# An antibody against ribosomal protein uL13, substitution by substitution

Let's begin with an arginine. It sits in a helix of our target, the large ribosomal subunit protein uL13 from the Patescibacteria group, and both chains of our starting antibody reach toward it. Every structure and binding effect here is computed rather than measured, so any of them may be mistaken.

Here is the target: MIKRKKITIDASGQVVGRLASKVAMILMGKNRPDYRPHIDTGDKVEILNIKDIRFTGKKMETKEYRHHSMHPGGLKIKVAKDIMKINPEEILLHAVARMIPKNNTRPRRLLRISFKK

And here is the starting antibody Fv: VH: QVQLVQSGAEVKETGESLNISCKVSGNSSSPIVVSWVRQMPGNGLEWMGRILIFDSETNYRPSFQGHVTISADKSTSTAYLQWRSLKASDTAMYYCAREENEDDEETGQTYIALIWGQGTMVTVSS VL: EIVMTQSPLTLPVTPGAPASISCRSSQSLVEFTVDVDLDWYLQKPGQSPQLLIYLVSNRDSGVPDRFSGSGSGTDFTLKISRVEAEDVGVYYCMQSLDDIDFGQGTRLEIK

A model of the two together, with the target as the first chain:
Amino acid sequence: MIKRKKITIDASGQVVGRLASKVAMILMGKNRPDYRPHIDTGDKVEILNIKDIRFTGKKMETKEYRHHSMHPGGLKIKVAKDIMKINPEEILLHAVARMIPKNNTRPRRLLRISFKK
Amino acid sequence: QVQLVQSGAEVKETGESLNISCKVSGNSSSPIVVSWVRQMPGNGLEWMGRILIFDSETNYRPSFQGHVTISADKSTSTAYLQWRSLKASDTAMYYCAREENEDDEETGQTYIALIWGQGTMVTVSS
Amino acid sequence: EIVMTQSPLTLPVTPGAPASISCRSSQSLVEFTVDVDLDWYLQKPGQSPQLLIYLVSNRDSGVPDRFSGSGSGTDFTLKISRVEAEDVGVYYCMQSLDDIDFGQGTRLEIK
């Protein structure tokens, strides 16, 4: 029986896009010999030190994150530096989410990300 | 400890709209995925669908697609189950459940467990 | 959608006697993976369901060792070696490979 493993990654000093690509590959199970496109064989990923994740260039001050809410006004826009102050986990989650195919397995794959101090 | 608190019981008439809620609170470092489960009087559990609160991506059981709307408010960590026009057959207990990724520390296995809300009884009279 | 079929649907048991509940899936739960997401839940009267067994055979924390799970492929079994009064309720098997599917439930009763 092939069981899901937990892979721990230290985010300290890692650039958002590179880390997200590594996490997405693990979540999709593409590094596993039993990989199948229609089967969720991806591993669990535990992220350490998310607050120390890095952006390249000026992205900390300029990168925007858009989100729709149920409230009037709907669309929310936040800059990366503001998100980093309150919920840095969202930065990595947002990057990984864009790299996972949008099918019925996506919520379950993203569920396997956890963050530890 | 993760907690799910659902809105209170509802007594409605056919044709009315309804929105019931499920607020997720407590310490968890994983994304929030909430499922809705129906239990009609005297019957078993039926999974209705799920939502990833982070971006509101939903999956529905086909038999519920178009009959209910599952939505979420990320800012309050709240999932919703909504009807535009209730039917008498919608009378049921409705549970929300968080899909939680757990570790068995003795074996090293990871697994998905459901953490359940207390239920919301919905009664629809004709 | 995977249809999960439980038997029996009602199970009257003398206190102290063993009980056995069967769950059959309409499709193999192991065809392309060995990680079998087949779980057992107990719903006691007036309560939300609670986890008993995960991944076919692993007891959740605090579940007495008189509960055991087994099976593979399409056939799964929950056994209670000695039924106690506190075991009364409805037992559900559940698969969660992708969507979630519950069995119909087995009502365990003390006779």
């Amino acid at each position: 029986m092939i069981k899901r493993k937990k892979i721990t990654i230290d985010a300290s000093g890692q650039v958002v896009g590179r880390l997200a690509s590594k996490v997405a590959m693990i979540l999709m199970g593409k590094n596993r010999p039993d990989y199948r496109p229609h089967i969720d064989t991806g591993d669990k990923v535990e992220i350490l030190n998310i607050k120390d994740i890095r952006f390249t260039g000026k992205k900390m001050e300029t990168k925007e994150y858009r989100h729709h809410s149920m409230h009037p006004g709907g669309l929310k826009i936040k800059v990366a530096k503001d998100i980093m102050k309150i919920n840095p986990e969202e930065i990595l989650l947002h990057a990984v989410a864009r790299m996972i195919p949008k099918n019925n397995t996506r919520p379950r794959r993203l569920l396997r990300i956890s963050f530890k101090k | 400890q993760v907690q799910l608190v659902q809105s209170g019981a509802e007594v409605k008439e056919t044709g009315e709209s309804l929105n019931i809620s499920c607020k997720v609170s407590g310490n968890s470092s994983s994304p929030i995925v909430v499922s809705w489960v129906r239990q009609m009087p005297g019957n078993g559990l039926e999974w209705m669908g799920r939502i990833l609160i982070f971006d509101s991506e939903t999956n529905y059981r086909p038999s519920f697609q178009g009959h209910v709307t599952i939505s979420a408010d990320k800012s309050t960590s709240t999932a919703y189950l909504q009807w535009r026009s209730l039917k008498a057959s919608d009378t049921a207990m409705y549970y929300c459940a968080r899909e939680e990724n757990e570790d068995d520390e003795e074996t090293g296995q990871t697994y998905i467990a459901l953490i359940w809300g207390q239920g919301t009884m919905v009664t629809v009279s004709s | 959608e995977i249809v999960m079929t439980q038997s029996p649907l009602t199970l009257p048991v003398t206190p102290g006697a063993p009980a056995s509940i069967s769950c059959r899936s309409s499709q193999s739960l192991v065809e392309f993976t060995v990680d079998v997401d087949l779980d057992w839940y107990l719903q006691k009267p007036g309560q939300s369901p609670q986890l008993l067994i995960y991944l076919v055979s692993n007891r959740d924390s605090g579940v007495p060792d008189r509960f055991s799970g087994s099976g593979s492929g399409t056939d799964f079994t929950l056994k209670i070696s000695r039924v106690e009064a506190e075991d009364v309720g409805v037992y559900y098997c559940m698969q969660s490979l992708d969507d979630i599917d519950f069995g119909q439930g087995t009502r365990l009763e003390i006779k």

I call the heavy chain HC and the light chain LC, and I number each chain sequentially, without an antibody numbering scheme. Our arginine is target Arg108. Each candidate is built on the best design so far, the baseline, and compared with it.

## HC glutamate 99 to glycine

Changing HC glutamate 99 to glycine is predicted to impair binding severely. In the baseline, this CDR-H3 glutamate forms a salt bridge with target Arg108. With glycine, the complex cannot be modelled reliably, so we have no new contacts to inspect. Losing the charge partner is a plausible cause, although glycine may also loosen the loop. We keep the glutamate.

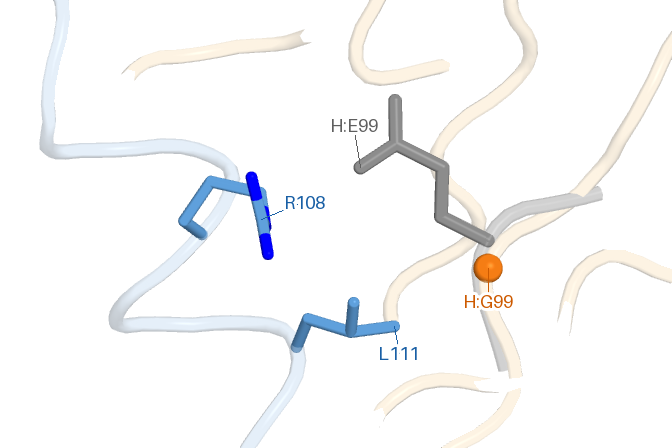
HC glutamate 99 to glycine, laid onto the earlier pose near target Arg108 and Leu111, with the old side chain gray, the new one orange and target residues blue. The close-ups each come from a single predicted structure, whose polar contacts are dashed; some don't hold up in repeat predictions, and the text doesn't count them.

## HC phenylalanine 54 to glycine

In CDR-H2, HC phenylalanine 54 to glycine is predicted to be very harmful. The ring normally rests against Leu93 and His94 on a target helix, and without it the antibody's placement becomes uncertain. I infer that covering this patch with a large nonpolar side chain helps anchor the complex. The baseline stays.

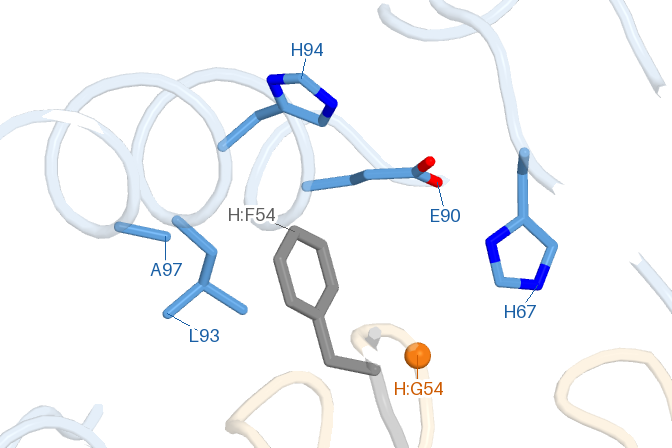
HC phenylalanine 54 to glycine, laid onto the earlier pose beside target Leu93, His94 and Ala97.

## LC valine 34 to proline

LC valine 34 to proline, in CDR-L1, is predicted to improve binding. Valine lies against target Met1, whereas proline meets Ile2. Elsewhere, HC Phe54 picks up target Leu110 and HC Asn101 picks up Leu111, while some packing against target Phe115, Arg106 and Arg108 disappears. Proline restricts the backbone, so it may hold this loop in a shape that suits the target's N-terminus. This candidate becomes the baseline.

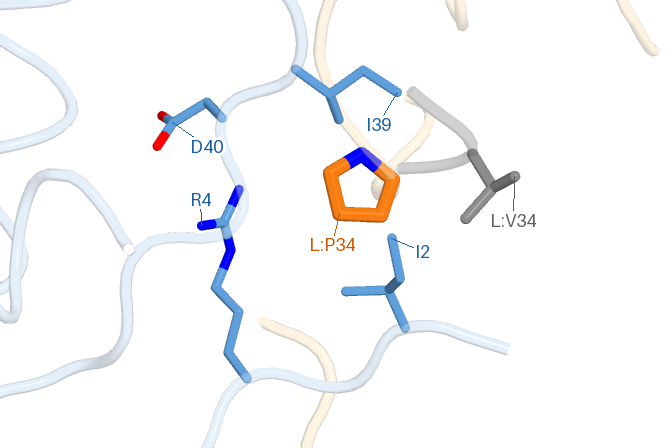
LC valine 34 to proline, with the old binder laid onto the new pose near target Ile2, Arg4, Ile39 and Asp40.

## HC serine 30 to glutamine and HC aspartate 55 to asparagine

Together, HC serine 30 to glutamine and HC aspartate 55 to asparagine are predicted to improve binding greatly. Position 30, in CDR-H1, only grazes target Leu111 and Ile113, before and after. Position 55, in CDR-H2, gives up its salt bridge with target Arg106, but HC Glu57 now makes one, and LC Ser96 gains a hydrogen bond to target Arg108.

Perhaps Arg106 is served well enough by a single acidic neighbor. Still, these contacts hardly explain so large a gain, and we cannot divide the credit. Both substitutions enter the baseline.

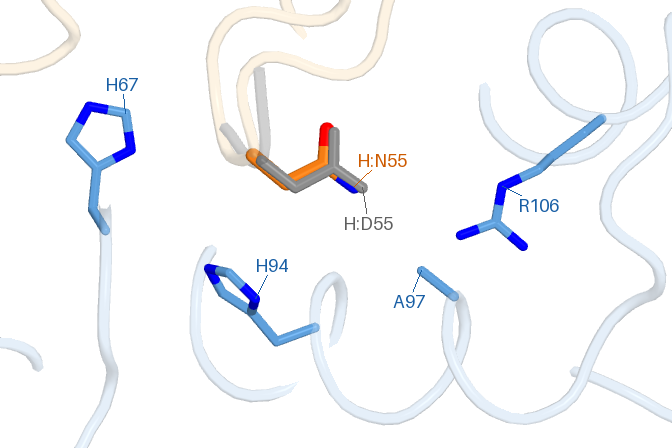
HC aspartate 55 to asparagine, with target His94, Ala97 and Arg106.

## LC leucine 97 to tyrosine

In CDR-L3, LC leucine 97 to tyrosine is predicted to be harmless but no help. Leucine merely brushes target Arg108, and tyrosine brushes both Arg108 and Asn104. Some packing elsewhere is lost, including HC Leu52 against target Pro107. The larger ring seems to find nothing to settle against, and we don't adopt it.

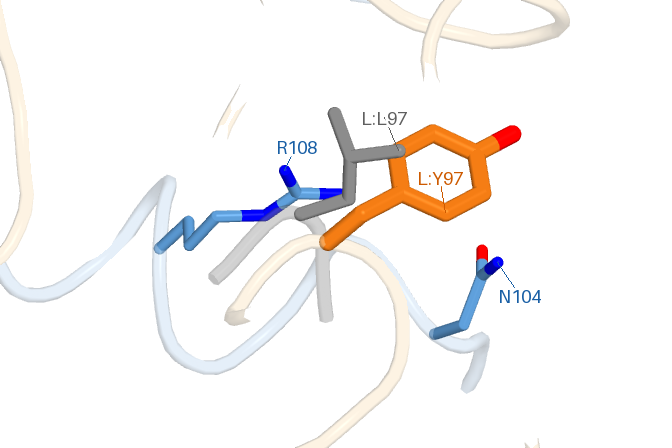
LC leucine 97 to tyrosine, with target Asn104 and Arg108.

## LC leucine 97 to serine

At the same position, LC leucine 97 to serine is predicted to be helpful. Serine also has only glancing contact with target Arg108, and the same packing is lost as with tyrosine. The gains lie elsewhere: HC Gly108 forms a backbone hydrogen bond with target Arg4, HC Gln109 meets target Met1, and LC Phe32 meets target Asn104. A small side chain may give the neighboring loops room to settle, which neither leucine nor tyrosine would offer. Serine joins the baseline.

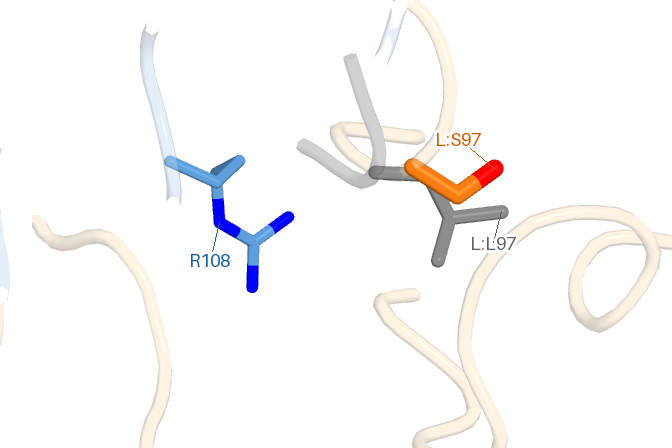
LC leucine 97 to serine, with target Arg108.

## LC aspartate 98 to asparagine

Next door, LC aspartate 98 to asparagine is predicted to leave binding about the same. Aspartate both touches target Asn104 and hydrogen-bonds to it, while asparagine keeps only the touch. That bond apparently contributes little, perhaps because water can replace it. The baseline is unchanged.

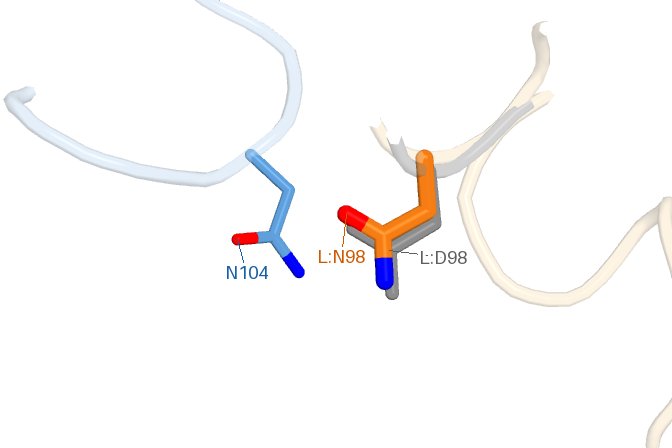
LC aspartate 98 to asparagine, with target Asn104.

## LC threonine 33 to serine

We see no real change in predicted binding from LC threonine 33 to serine, in CDR-L1. Both residues carry a hydroxyl, and both hydrogen-bond to target Arg4, so the methyl group looks dispensable. A new contact between HC Ser29 and target Ser114 brings no evident benefit. Threonine stays.

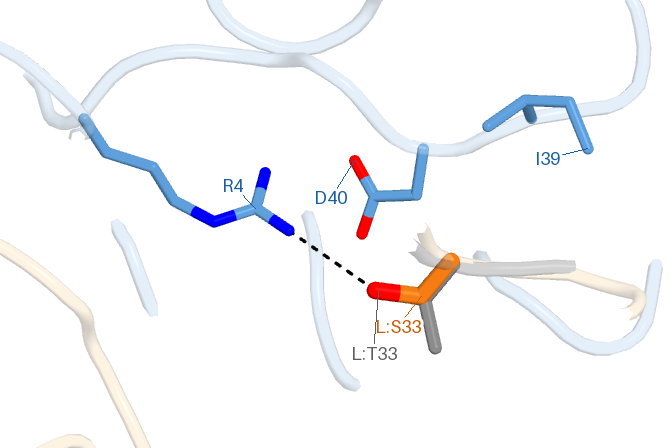
LC threonine 33 to serine, with target Arg4, Ile39 and Asp40.

## HC asparagine 101 to tyrosine and LC aspartate 37 to glutamate

Combining HC asparagine 101 to tyrosine with LC aspartate 37 to glutamate is predicted to impair binding sharply. Locally, you might like what you see. The CDR-H3 tyrosine keeps asparagine's contact with target Leu111 and adds hydrogen bonds to Arg4 and Arg112, while the CDR-L1 glutamate preserves aspartate's salt bridge with target Arg108.

However, HC Gly108 and LC Thr33 lose their hydrogen bonds to target Arg4, and LC Phe32 leaves target Asn104. The extra bulk may disturb a well-fitted network, though either substitution could be responsible. We take neither.

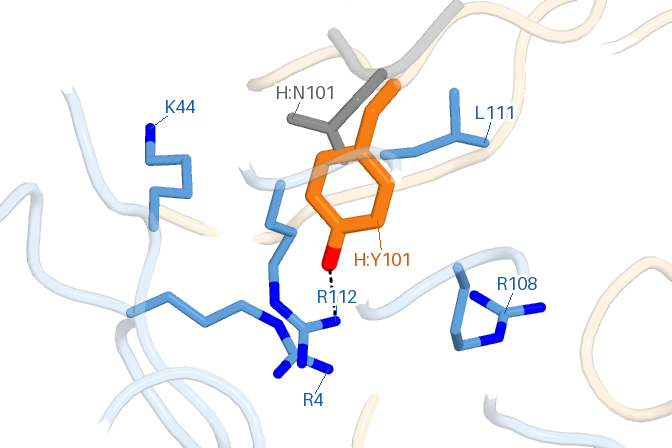
HC asparagine 101 to tyrosine, with target Arg4, Lys44, Arg108, Leu111 and Arg112.

## HC glutamine 109 to leucine

HC glutamine 109 to leucine, in CDR-H3, is predicted to be neutral. Either side chain lies against target Met1, and in this candidate LC Leu55 touches it too. Leucine is a natural partner for methionine, but a chain terminus may be too mobile to reward the match. We stay with glutamine.

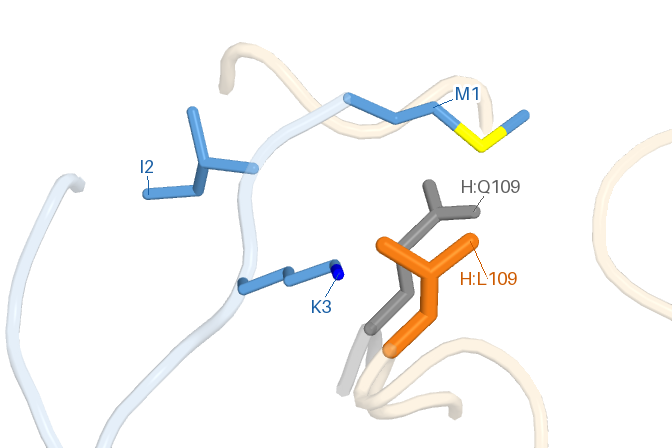
HC glutamine 109 to leucine, with target Met1, Ile2 and Lys3.

## HC aspartate 103 to arginine and HC threonine 107 to asparagine

Two CDR-H3 substitutions, HC aspartate 103 to arginine and HC threonine 107 to asparagine, are together predicted to be harmless. Aspartate's salt bridge with target Lys44 disappears, and arginine instead hydrogen-bonds to the backbone of target Arg4. Position 107 skims target Lys3 either way. HC Asn101 now hydrogen-bonds to Lys44, which may compensate for the charge reversal. With no net gain, the baseline stands.

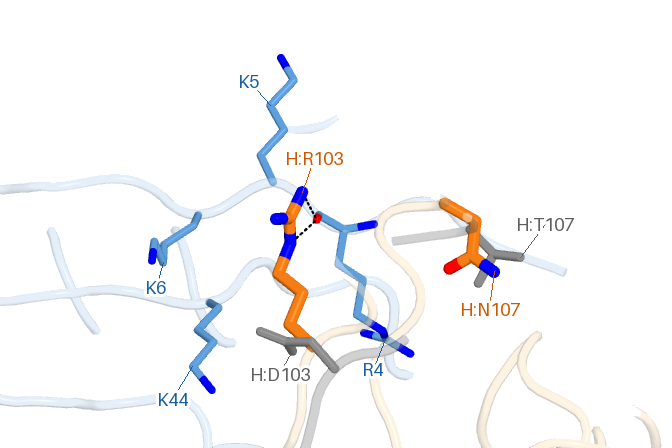
HC aspartate 103 to arginine and HC threonine 107 to asparagine, with target Arg4, Lys5, Lys6 and Lys44.

## LC proline 34 to serine

Back in CDR-L1, LC proline 34 to serine is predicted to be harmful. In the current baseline, proline nestles against target Ile2 and Ile39 and makes a backbone hydrogen bond with Met1. Serine just lies against Met1, much as valine did, and HC Gly108 loses its bond to target Arg4. Both comparisons suggest that proline's rigid, nonpolar ring organizes this corner. We retain it.

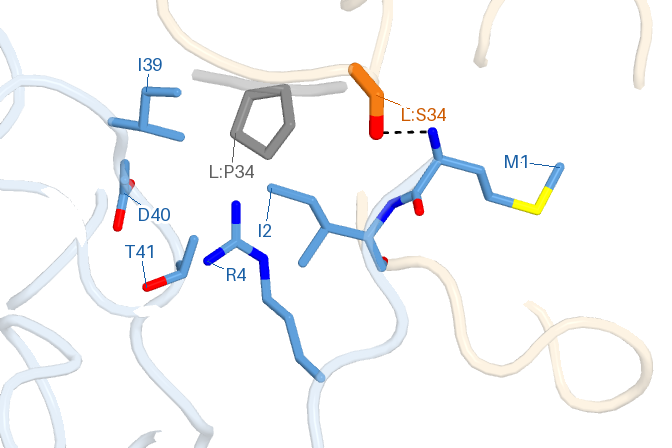
LC proline 34 to serine, with target Met1, Ile2, Arg4, Ile39 and Asp40.

## HC aspartate 103 to asparagine and LC phenylalanine 32 to glutamate

Pairing HC aspartate 103 to asparagine with LC phenylalanine 32 to glutamate is predicted to impair binding. Asparagine trades the salt bridge with target Lys44 for a hydrogen bond. The CDR-L1 glutamate finds a salt bridge with target Arg36, but gives up phenylalanine's backbone bond to Asp40 and its contact with Asn104. Hydrogen bonds to target Met1 and Arg4 also vanish.

Since the earlier candidate tolerates losing HC Asp103, I suspect the LC substitution, but nothing isolates it. Both are set aside.

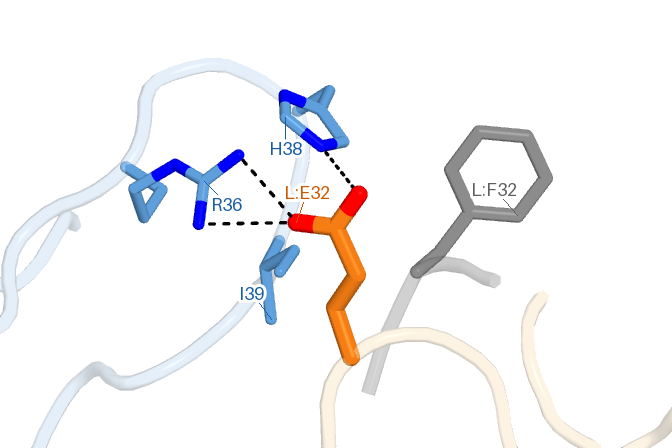
LC phenylalanine 32 to glutamate, with the old binder laid onto the new pose near target Arg36, His38 and Ile39.

## HC phenylalanine 54 to tyrosine

HC phenylalanine 54 to tyrosine adds just a hydroxyl, yet it is predicted to be very harmful. Phenylalanine now covers target Leu93, His94 and Ala97, whereas tyrosine holds on to Leu93 alone. LC Phe32 also loses target Asn104. The hydroxyl probably fits poorly here and displaces the ring, so phenylalanine stays.

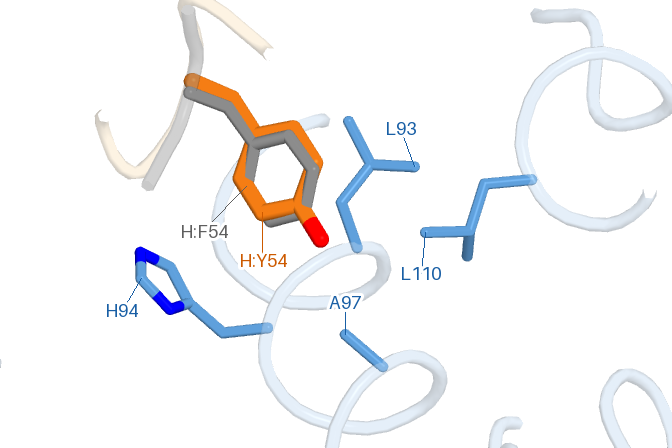
HC phenylalanine 54 to tyrosine, with target Leu93, His94, Ala97 and Leu110.

## HC leucine 52 to methionine

Nearby in CDR-H2, HC leucine 52 to methionine is predicted to make little difference. Leucine scarcely reaches target Leu110, and the longer methionine rests against it. The cost of ordering a flexible side chain may cancel that gain. We keep leucine.

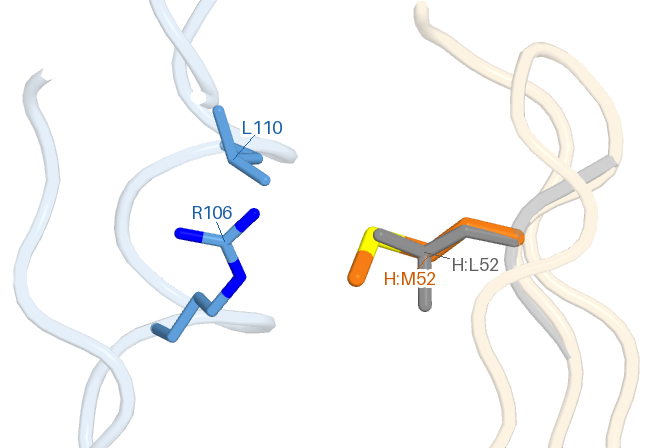
HC leucine 52 to methionine, with target Arg106 and Leu110.

## HC proline 31 to leucine and HC phenylalanine 54 to leucine

Binding is predicted to be impaired when HC proline 31 to leucine accompanies HC phenylalanine 54 to leucine. In CDR-H1, Leu31 extends proline's contact with target Leu93 to Leu110 and Ile113. HC Leu54 keeps target Leu93 and His94 but misses Ala97. HC Ser29 loses its backbone bond with target Phe115, and LC Phe32 leaves target Asn104. A reshaped CDR-H1, poorer coverage of the helix, or both could explain the result. The baseline holds.

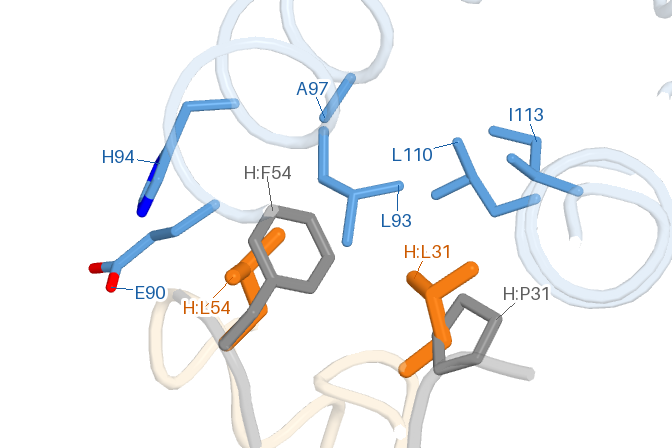
HC proline 31 to leucine and HC phenylalanine 54 to leucine, with target Leu93, His94, Ala97, Leu110 and Ile113.

## What this target wants

The best design carries HC serine 30 to glutamine, HC aspartate 55 to asparagine, LC valine 34 to proline and LC leucine 97 to serine. Its interface is modelled with confidence, and it is predicted to bind far better than the starting antibody.

Here is its sequence: VH: QVQLVQSGAEVKETGESLNISCKVSGNSSQPIVVSWVRQMPGNGLEWMGRILIFNSETNYRPSFQGHVTISADKSTSTAYLQWRSLKASDTAMYYCAREENEDDEETGQTYIALIWGQGTMVTVSS VL: EIVMTQSPLTLPVTPGAPASISCRSSQSLVEFTPDVDLDWYLQKPGQSPQLLIYLVSNRDSGVPDRFSGSGSGTDFTLKISRVEAEDVGVYYCMQSSDDIDFGQGTRLEIK

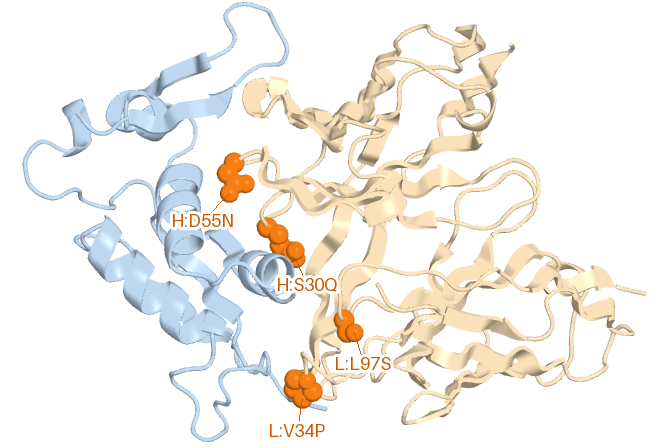
The whole final complex, with the target pale blue, the binder pale orange and the side chains that differ from the start as orange spheres.

The predictions favor acidic residues near target Arg108: glutamate at HC 99, with LC Asp37 supplying the salt bridge in the final model. Target Arg106 pairs with HC Glu57, and neutral asparagine is acceptable at HC 55. Over target Leu93, His94 and Ala97, they favor phenylalanine at HC 54, where glycine and tyrosine both fare much worse.

At the target's N-terminus, they favor proline at LC 34 against Ile2 and Ile39, with hydrogen bonds to Arg4 from HC Gly108 and LC Thr33, where serine also serves. At LC 97, small serine is preferred to leucine or tyrosine.

Finally, the predictions warn against buying new contacts at the expense of existing ones. Extra bulk or a fresh salt bridge is a poor trade in these models when it comes with broken hydrogen bonds to target Arg4 or Phe115.